Fitting a minibinder to the loops of an amidase effector

Loops rich in asparagine, proline and tyrosine pose a mixed chemical problem. Their amides and exposed backbone need hydrogen-bond partners to replace water, while their rings offer small, scattered patches for nonpolar contact. A helical minibinder has to serve both on such a site in amidase effector protein 4, a type VI secretion effector from Massilia.

Target: MKIPFALLRKHFLDTDSVGRDELFHFIGRPELVPDPNFYNTCAIRLSLALLGAGLPNPGVWPIKGGKYKGRAIETMQRKLSHWLVLQLGQPEKFTSGEDAEAKIGSRHGIVSFFSIYGDNNPQGHIAIVSVDRWGRYLRCGNEIDGTATGCYWSSREVWFWELH

Starting binder: NSLSEESKRFLRLLEAVEKGNASPEQIKELIEMIIKNGQFPDYLQEEYGKKNPKAFRKFFKALQKGASDEELQREFKKLVLQ

Predicted starting complex, target first:
């Protein structure tokens, strides 16, 4: 399957543009804004972009309002990454964020970082990457442009799907 | 009232740490929840890590290398009480 990167990017609700409050209102789930179980929104945002790009439901978590009401998404980075293998095929795999940055270069696509809080924690990060945003998505949040995100450098497993 | 029981427990334990009222057993329970629940580290980064990134990294580095309960509790308190 081929997804135009520009189409995916068009539908990607970036954290700089759409905060958690606005995101959860957009999908009809405003009760989740204060919920500590929903502070990582990366898989939700990519799932919505995949729906906007015309792909089938990435998961079973229901959308309750807005543009995608009645559709379903995946809220977990690991499950979404394995779903993407089914849709896009095998990713390029790297042993660190630094290795990924060096080898991906100026290419565009989807990047997924596994276990960003240590090997025993299942949380990762998944997002789109492009030349103009590469440094923001691959650096520890509190050390990049004042953005507070997980520390991608702690990941020992990075997957990349190039999109054109 | 829409929060899950796990979320409510997490927030109550965290408040107890913030107020200096948490027992060592309560802090250990909270750390175990953080290990098992992938979302709670993101909550901690937003609510504490932005203000004290060094303490945040130090706590999670200790977790990653399997530090003792005593070390984990000490580093966790530094993160939350700052």
């Amino acid at each position: 399957m081929k997804i135009p990167f520009a189409l995916l990017r068009k539908h990607f609700l970036d954290t700089d543009s759409v905060g958690r409050d606005e995101l959860f209102h957009f999908i009809g789930r405003p009760e989740l804004v204060p919920d500590p179980n929903f502070y990582n929104t990366c898989a939700i945002r990519l799932s919505l972009a995949l729906l906007g790009a015309g792909l089938p439901n990435p998961g079973v978590w229901p959308i309750k309002g807005g543009k995608y009401k009645g559709r379903a998404i995946e809220t977990m980075q690991r499950k979404l990454s394995h779903w993407l293998v089914l849709q896009l095929g095998q990713p390029e795999k790297f042993t660190s964020g630094e290795d990924a940055e060096a080898k991906i270069g100026s290419r565009h696509g989807i990047v997924s970082f596994f276990s960003i809080y240590g090997d025993n924690n299942p949380q990762g990060h998944i997002a789109i990457v492009s030349v103009d945003r590469w440094g923001r998505y691959l650096r520890c949040g509190n050390e990049i442009d004042g953005t507070a995100t997980g520390c991608y450098w702690s990941s020992r497993e990075v997957w990349f799907w190039e999109l054109h | 009232n829409s929060l899950s029981e796990e979320s409510k427990r997490f927030l109550r334990l965290l408040e107890a740490v913030e107020k200096g009222n948490a027992s060592p057993e309560q802090i250990k329970e909270l750390i175990e929840m953080i290990i098992k629940n992938g979302q709670f580290p993101d909550y901690l980064q937003e609510e504490y890590g932005k203000k004290n990134p060094k303490a945040f990294r130090k706590f999670f580095k200790a977790l990653q290398k399997g530090a003792s309960d005593e070390e984990l509790q000490r580093e966790f308190k530094k993160l939350v009480l700052q």

Every structure and binding outcome here is computed, and nothing was measured. All substitutions are in the binder, and each mutant is made from the best design so far and compared with it.

What would you anticipate from S7→V/E46→K/P53→F/F56→L? S7 hydrogen-bonds to target D35 and N37, E46 lies against target Y39, P53 grazes target N142, and F56 meets target Y117. Predicted binding declines sharply, and the mutant has no reliable placement. Valine cannot make serine's side-chain hydrogen bonds, which may matter, but any of the four could be responsible.

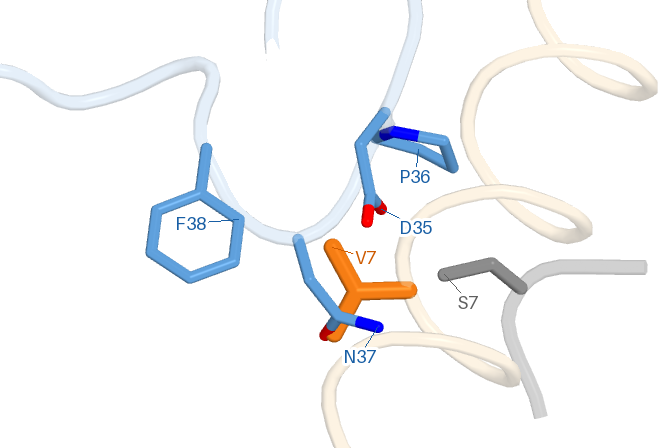
S7→V overlaid on the earlier pose near target D35, P36 and N37, with the old side chain gray, the new one orange and target residues blue. These views use one predicted model apiece and draw its polar contacts as dashes; the text follows the consensus of the predictions, so the two can differ.

Is it true that P41→R/Y43→F would impair recognition? P41 rests on target Y117, and Y43 on target P36 and Y39. True: predicted recognition is badly impaired. Both replacements keep those partners, but binder D42 stops packing against target Y39 and N40, and I34 loses its backbone bond to target N121. Arginine's bulk may unsettle its neighbors, though the missing hydroxyl could also count.

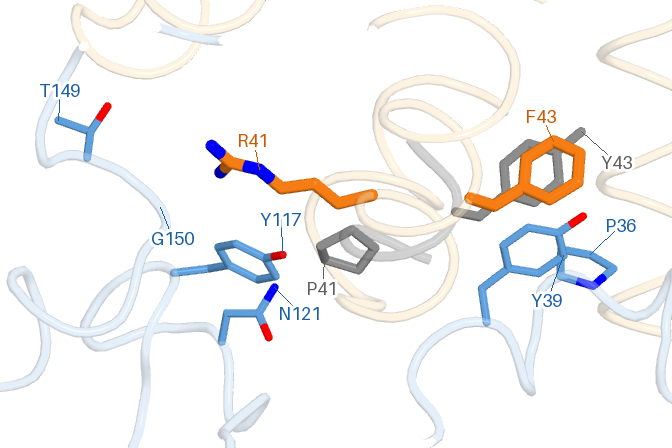
P41→R and Y43→F among target P36, Y39, Y117 and N121.

Does Q45→V, at a residue that only brushes target Y117, weaken or strengthen binding? Neither; the prediction is steady. Valine settles against that ring while binder F56 loses it, so one contact may simply replace another.

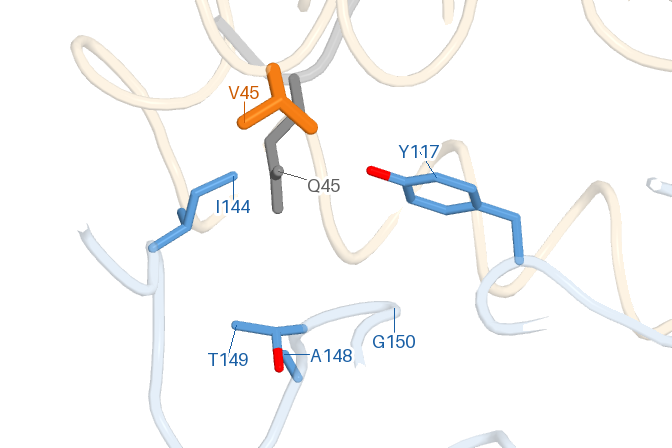
Q45→V near target Y117, I144 and T149.

What happens to affinity with I35→K/F60→M? The backbone of I35 hydrogen-bonds to target N121, and F60 lies against target Y117. Predicted affinity rises, and both substitutions are kept. K35 only skims target N120 and N121, while M60 holds Y117 and binder Q64 now reaches it too. Flexible methionine may accommodate the ring better, but the pair's effects cannot be separated.

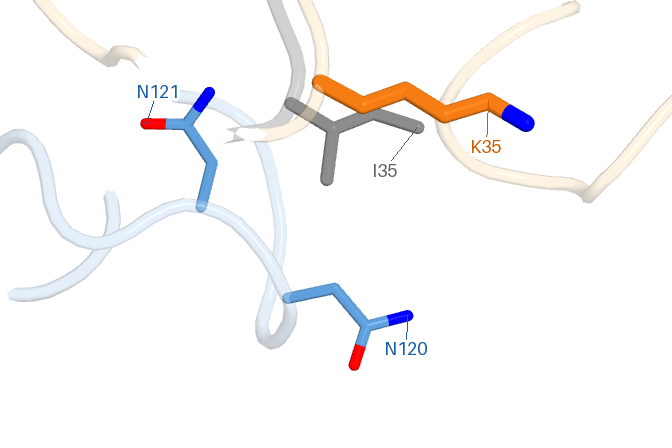
I35→K beside target N120 and N121.

What would you expect from I34→V/K35→R/D42→M/F56→Y? I34 and K35 sit lightly by target N121, and F56 by target Y117, whereas D42 hydrogen-bonds to target N40, Y117 and Q123. Predicted binding is essentially unchanged. Methionine gives up those bonds but stays against target Y39, N40 and Y117, and R35 gains a backbone bond to N121. Aspartate's charge appears dispensable in this combination.

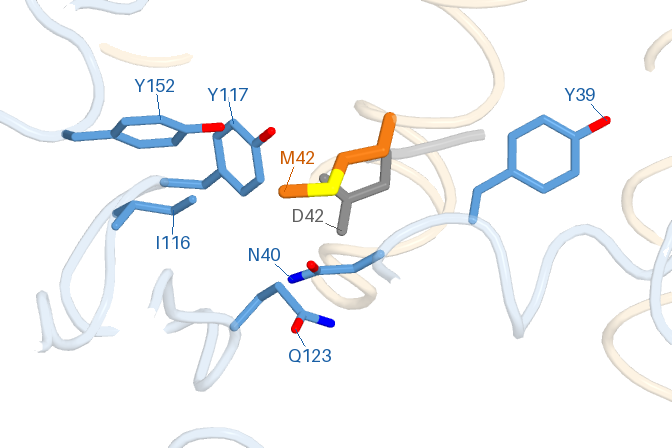
D42→M among target Y39, N40, Y117 and Q123.

Would D42→Q/Q64→L impair recognition? D42 has the bonds just described, and Q64 hydrogen-bonds to the backbone of target Y117 and touches G118. No, modelled recognition stays steady. Q42 lies against target Y39 and N40, and L64 against Y117, both without hydrogen bonds. A new bond from binder Q39 to target Q123 may compensate.

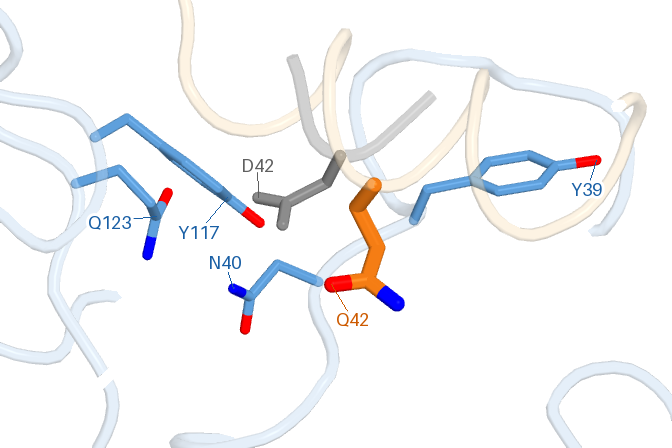
D42→Q with target Y39, N40, Y117 and Q123.

L63 has no consistent contact with the target, so does L63→I weaken or strengthen binding? The prediction moves neither way. Isoleucine also stays clear of the target, as one might expect of an isomer swap away from the interface.

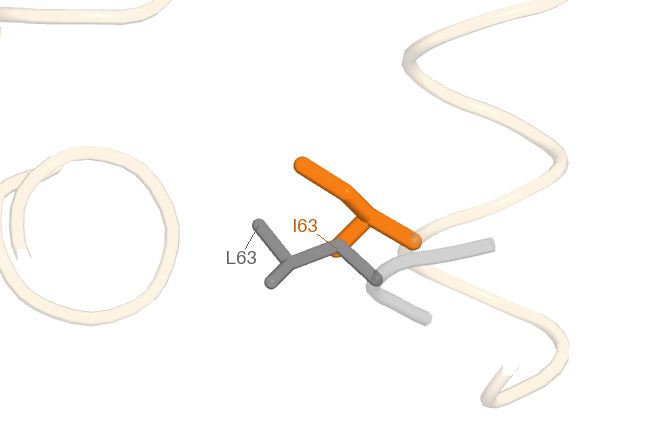
L63→I, with no target residue close enough to draw.

How does affinity respond to L3→V/F10→H/Q39→L/R57→E? L3 touches target D35, F10 covers target P36, Q39 hydrogen-bonds to the backbone of target Y39 and N40, and R57 meets target T149. Predicted affinity falls steeply, and the complex is too uncertain to read contacts from. Leucine cannot supply an amide's bonds and histidine is a more polar cover for proline, but both are only suspects.

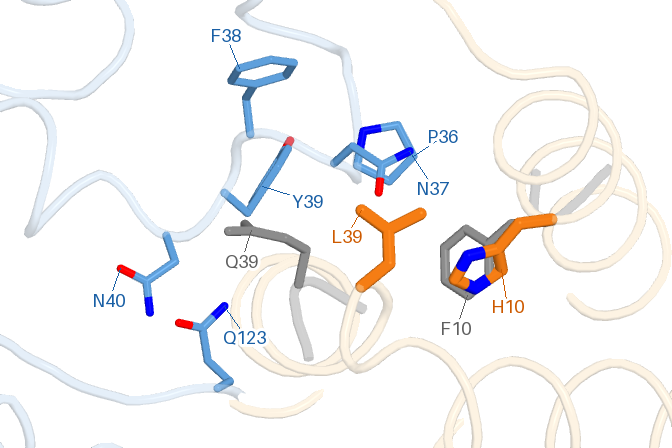
Q39→L and F10→H overlaid on the earlier pose near target P36, N37, Y39 and N40.

If you tried K35→Q/P41→S, what would follow? K35 is at the fringe of target N120 and N121, and P41 sits on target Y117. Predicted binding declines. Serine keeps Y117 and adds a hydrogen bond to N121, while Q35 remains peripheral and binder D42 loses target Y39. These contacts do not clearly explain the drop.

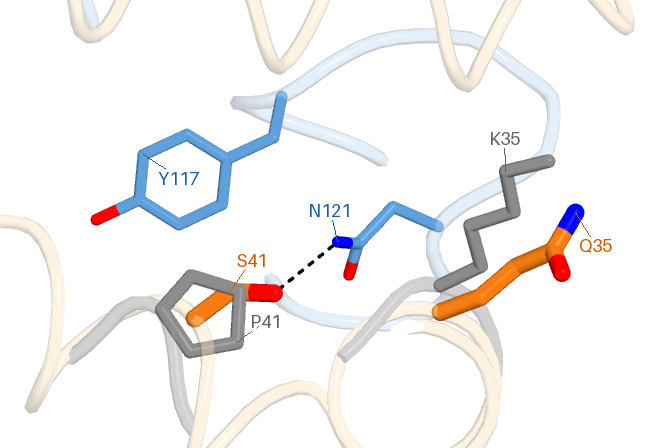
P41→S and K35→Q near target Y117 and N121.

Q39 lies against target N37 and N40 and bonds to the target's backbone. Is it true that Q39→N would impair recognition? Not true; predicted recognition improves, and N39 is carried forward. Asparagine keeps N37 but trades the backbone bonds for one to target Q123, which binder D42 now also packs against. An amide one carbon shorter seems to fit better between the two target loops.

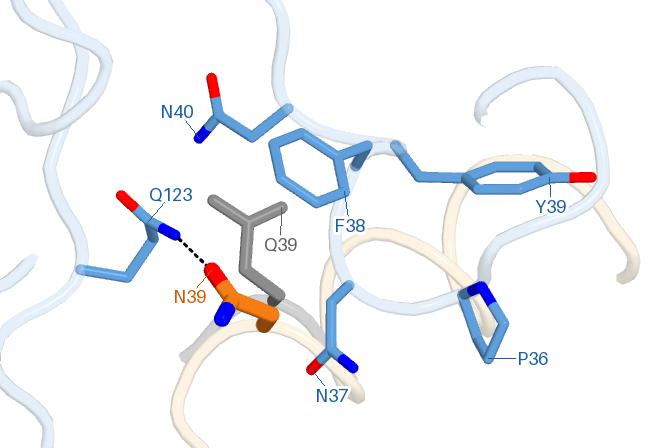
Q39→N beside target N37, Y39, N40 and Q123.

Does S7→Y/L11→W/N39→Q/Q64→N weaken or strengthen binding? S7 and L11 flank target P36, N39 bonds to target Q123, and Q64 to the backbone of target Y117. Predicted binding weakens greatly, leaving no trustworthy docking arrangement. Two large rings may crowd P36, and the mutant also undoes the favorable shortening at 39.

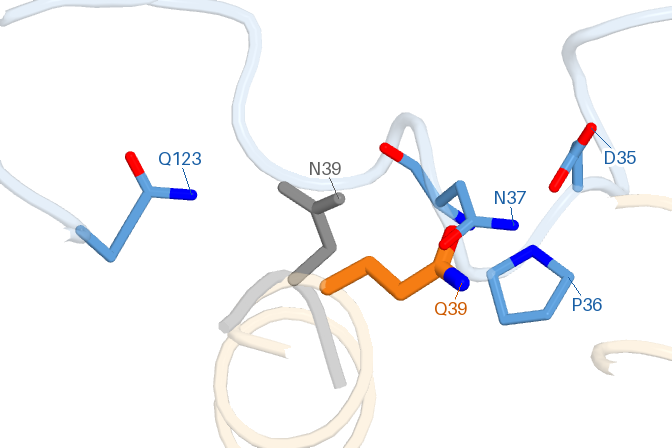
N39→Q overlaid on the earlier pose near target D35, P36, N37 and Q123.

What happens to affinity with L3→K/F10→M/L11→I/Q64→N? L3 contacts target D35, F10 and L11 share target P36, and Q64 meets target Y117 and G118. Computed affinity falls a long way, and the binder shifts. M10 and I11 still reach P36, K3 makes a backbone bond to target N37, and N64 leaves Y117 to bond with target D119 and N120. A poorer fit around the proline might outweigh the new bonds, though no substitution is isolated.

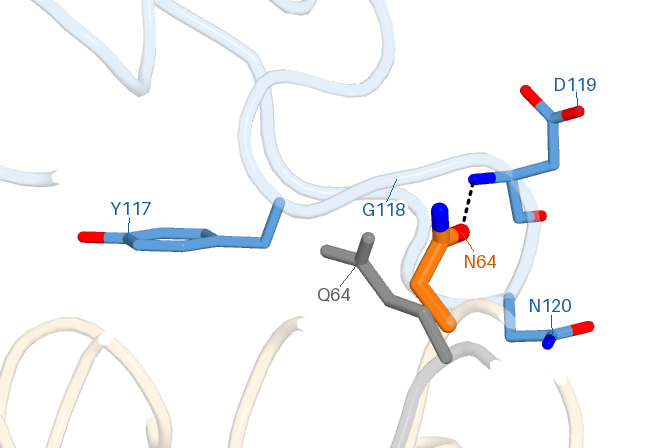
Q64→N along target Y117, G118, D119 and N120.

What would you anticipate from P41→T/Q45→K? P41 contacts target Y117, and Q45 lies at the edge of target Y117 and C140. There is essentially no predicted change. Threonine keeps Y117 and bonds to target N121, and lysine bonds to target Y152. Losses elsewhere, including binder F56's contact with Y117, may cancel these gains.

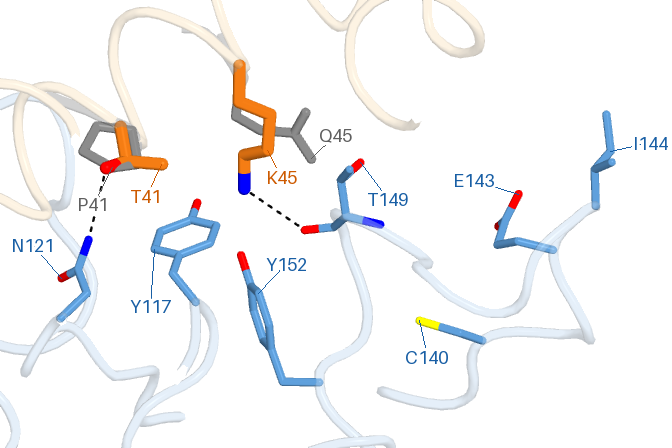
P41→T and Q45→K near target Y117, N121 and Y152.

Would S7→Q/P41→L/E46→M/E47→D impair recognition? S7 bonds to target N37, P41 rests on target Y117, and both glutamates contact target Y39, E47 through a hydrogen bond. Yes, predicted recognition suffers severely, and no dependable binding mode emerges. Larger residues at 7 and 41 may not fit, and aspartate may fall short of Y39.

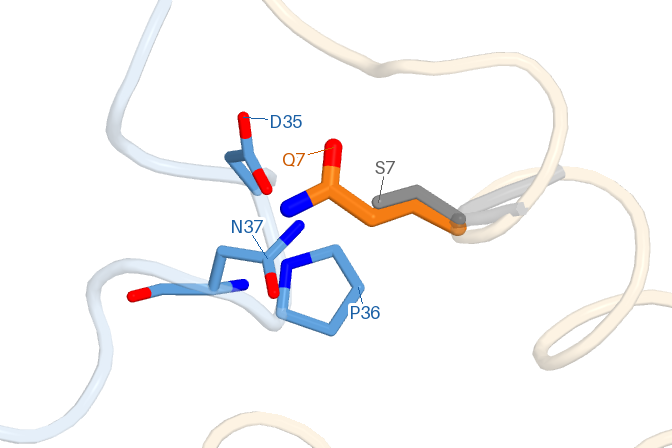
S7→Q overlaid on the earlier pose near target D35, P36 and N37.

Does P41→T/D42→Q/L63→I/Q64→G weaken or strengthen binding? P41 and Q64 touch target Y117, D42 bonds to target N40, Y117 and Q123, and L63 has no regular partner. Predicted binding strengthens, and all four are kept. The binder shifts, with T41 bonding to target N121, Q42 to Q123, and the backbones of I63 and G64 to target N120. Glycine may let the fourth helix approach that loop. The other three each appeared in neutral mutants, however, so the gain may depend on the combination.

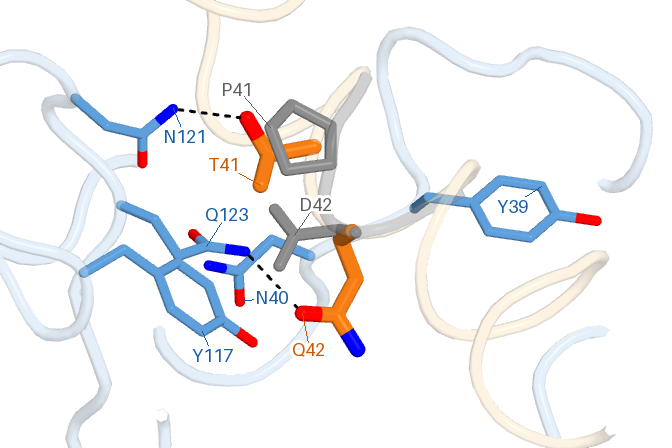
D42→Q and P41→T among target Y39, N40, Y117, N121 and Q123.

The best design overall carries I35→K/Q39→N/P41→T/D42→Q/F60→M/L63→I/Q64→G. It is predicted to bind far better than the start, with a confidently modelled interface.

Final binder: NSLSEESKRFLRLLEAVEKGNASPEQIKELIEMIKKNGNFTQYLQEEYGKKNPKAFRKFMKAIGKGASDEELQREFKKLVLQ

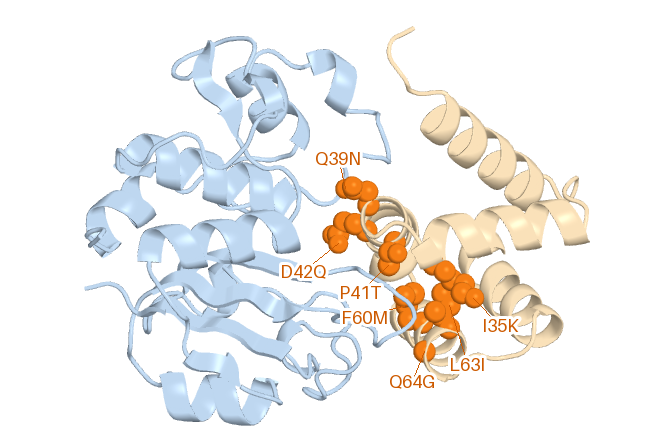
The final complex, with the target pale blue, the binder pale orange and the changed side chains as orange spheres.

The predictions favor nonpolar cover for the target's rings: binder L11, F10, F40 and Y43 around target P36, and F56 and M60 against target Y117. Binder Y43, E46 and E47 attend to target Y39, with E47 supplying a hydrogen bond.

Between the rings, they favor compact polar side chains. Serine at binder position 7 bonds to target D35 and N37, and asparagine at 39, the only individually demonstrated predicted gain, ends up bonding to the backbone of target N37, Y39 and N40. Threonine at 41, glutamine at 42 and glycine at 64 work as part of a set that engages target N120, N121 and Q123. Positions 42 and 45 tolerate varied chemistry.

The changes to avoid are replacing S7, altering F10 or L11, and putting a large side chain at 41. Each occurred only in mutants with much poorer predicted binding, though always alongside other substitutions. Extra hydrogen bonds alone are a poor guide, since several mutants gain them with no predicted benefit.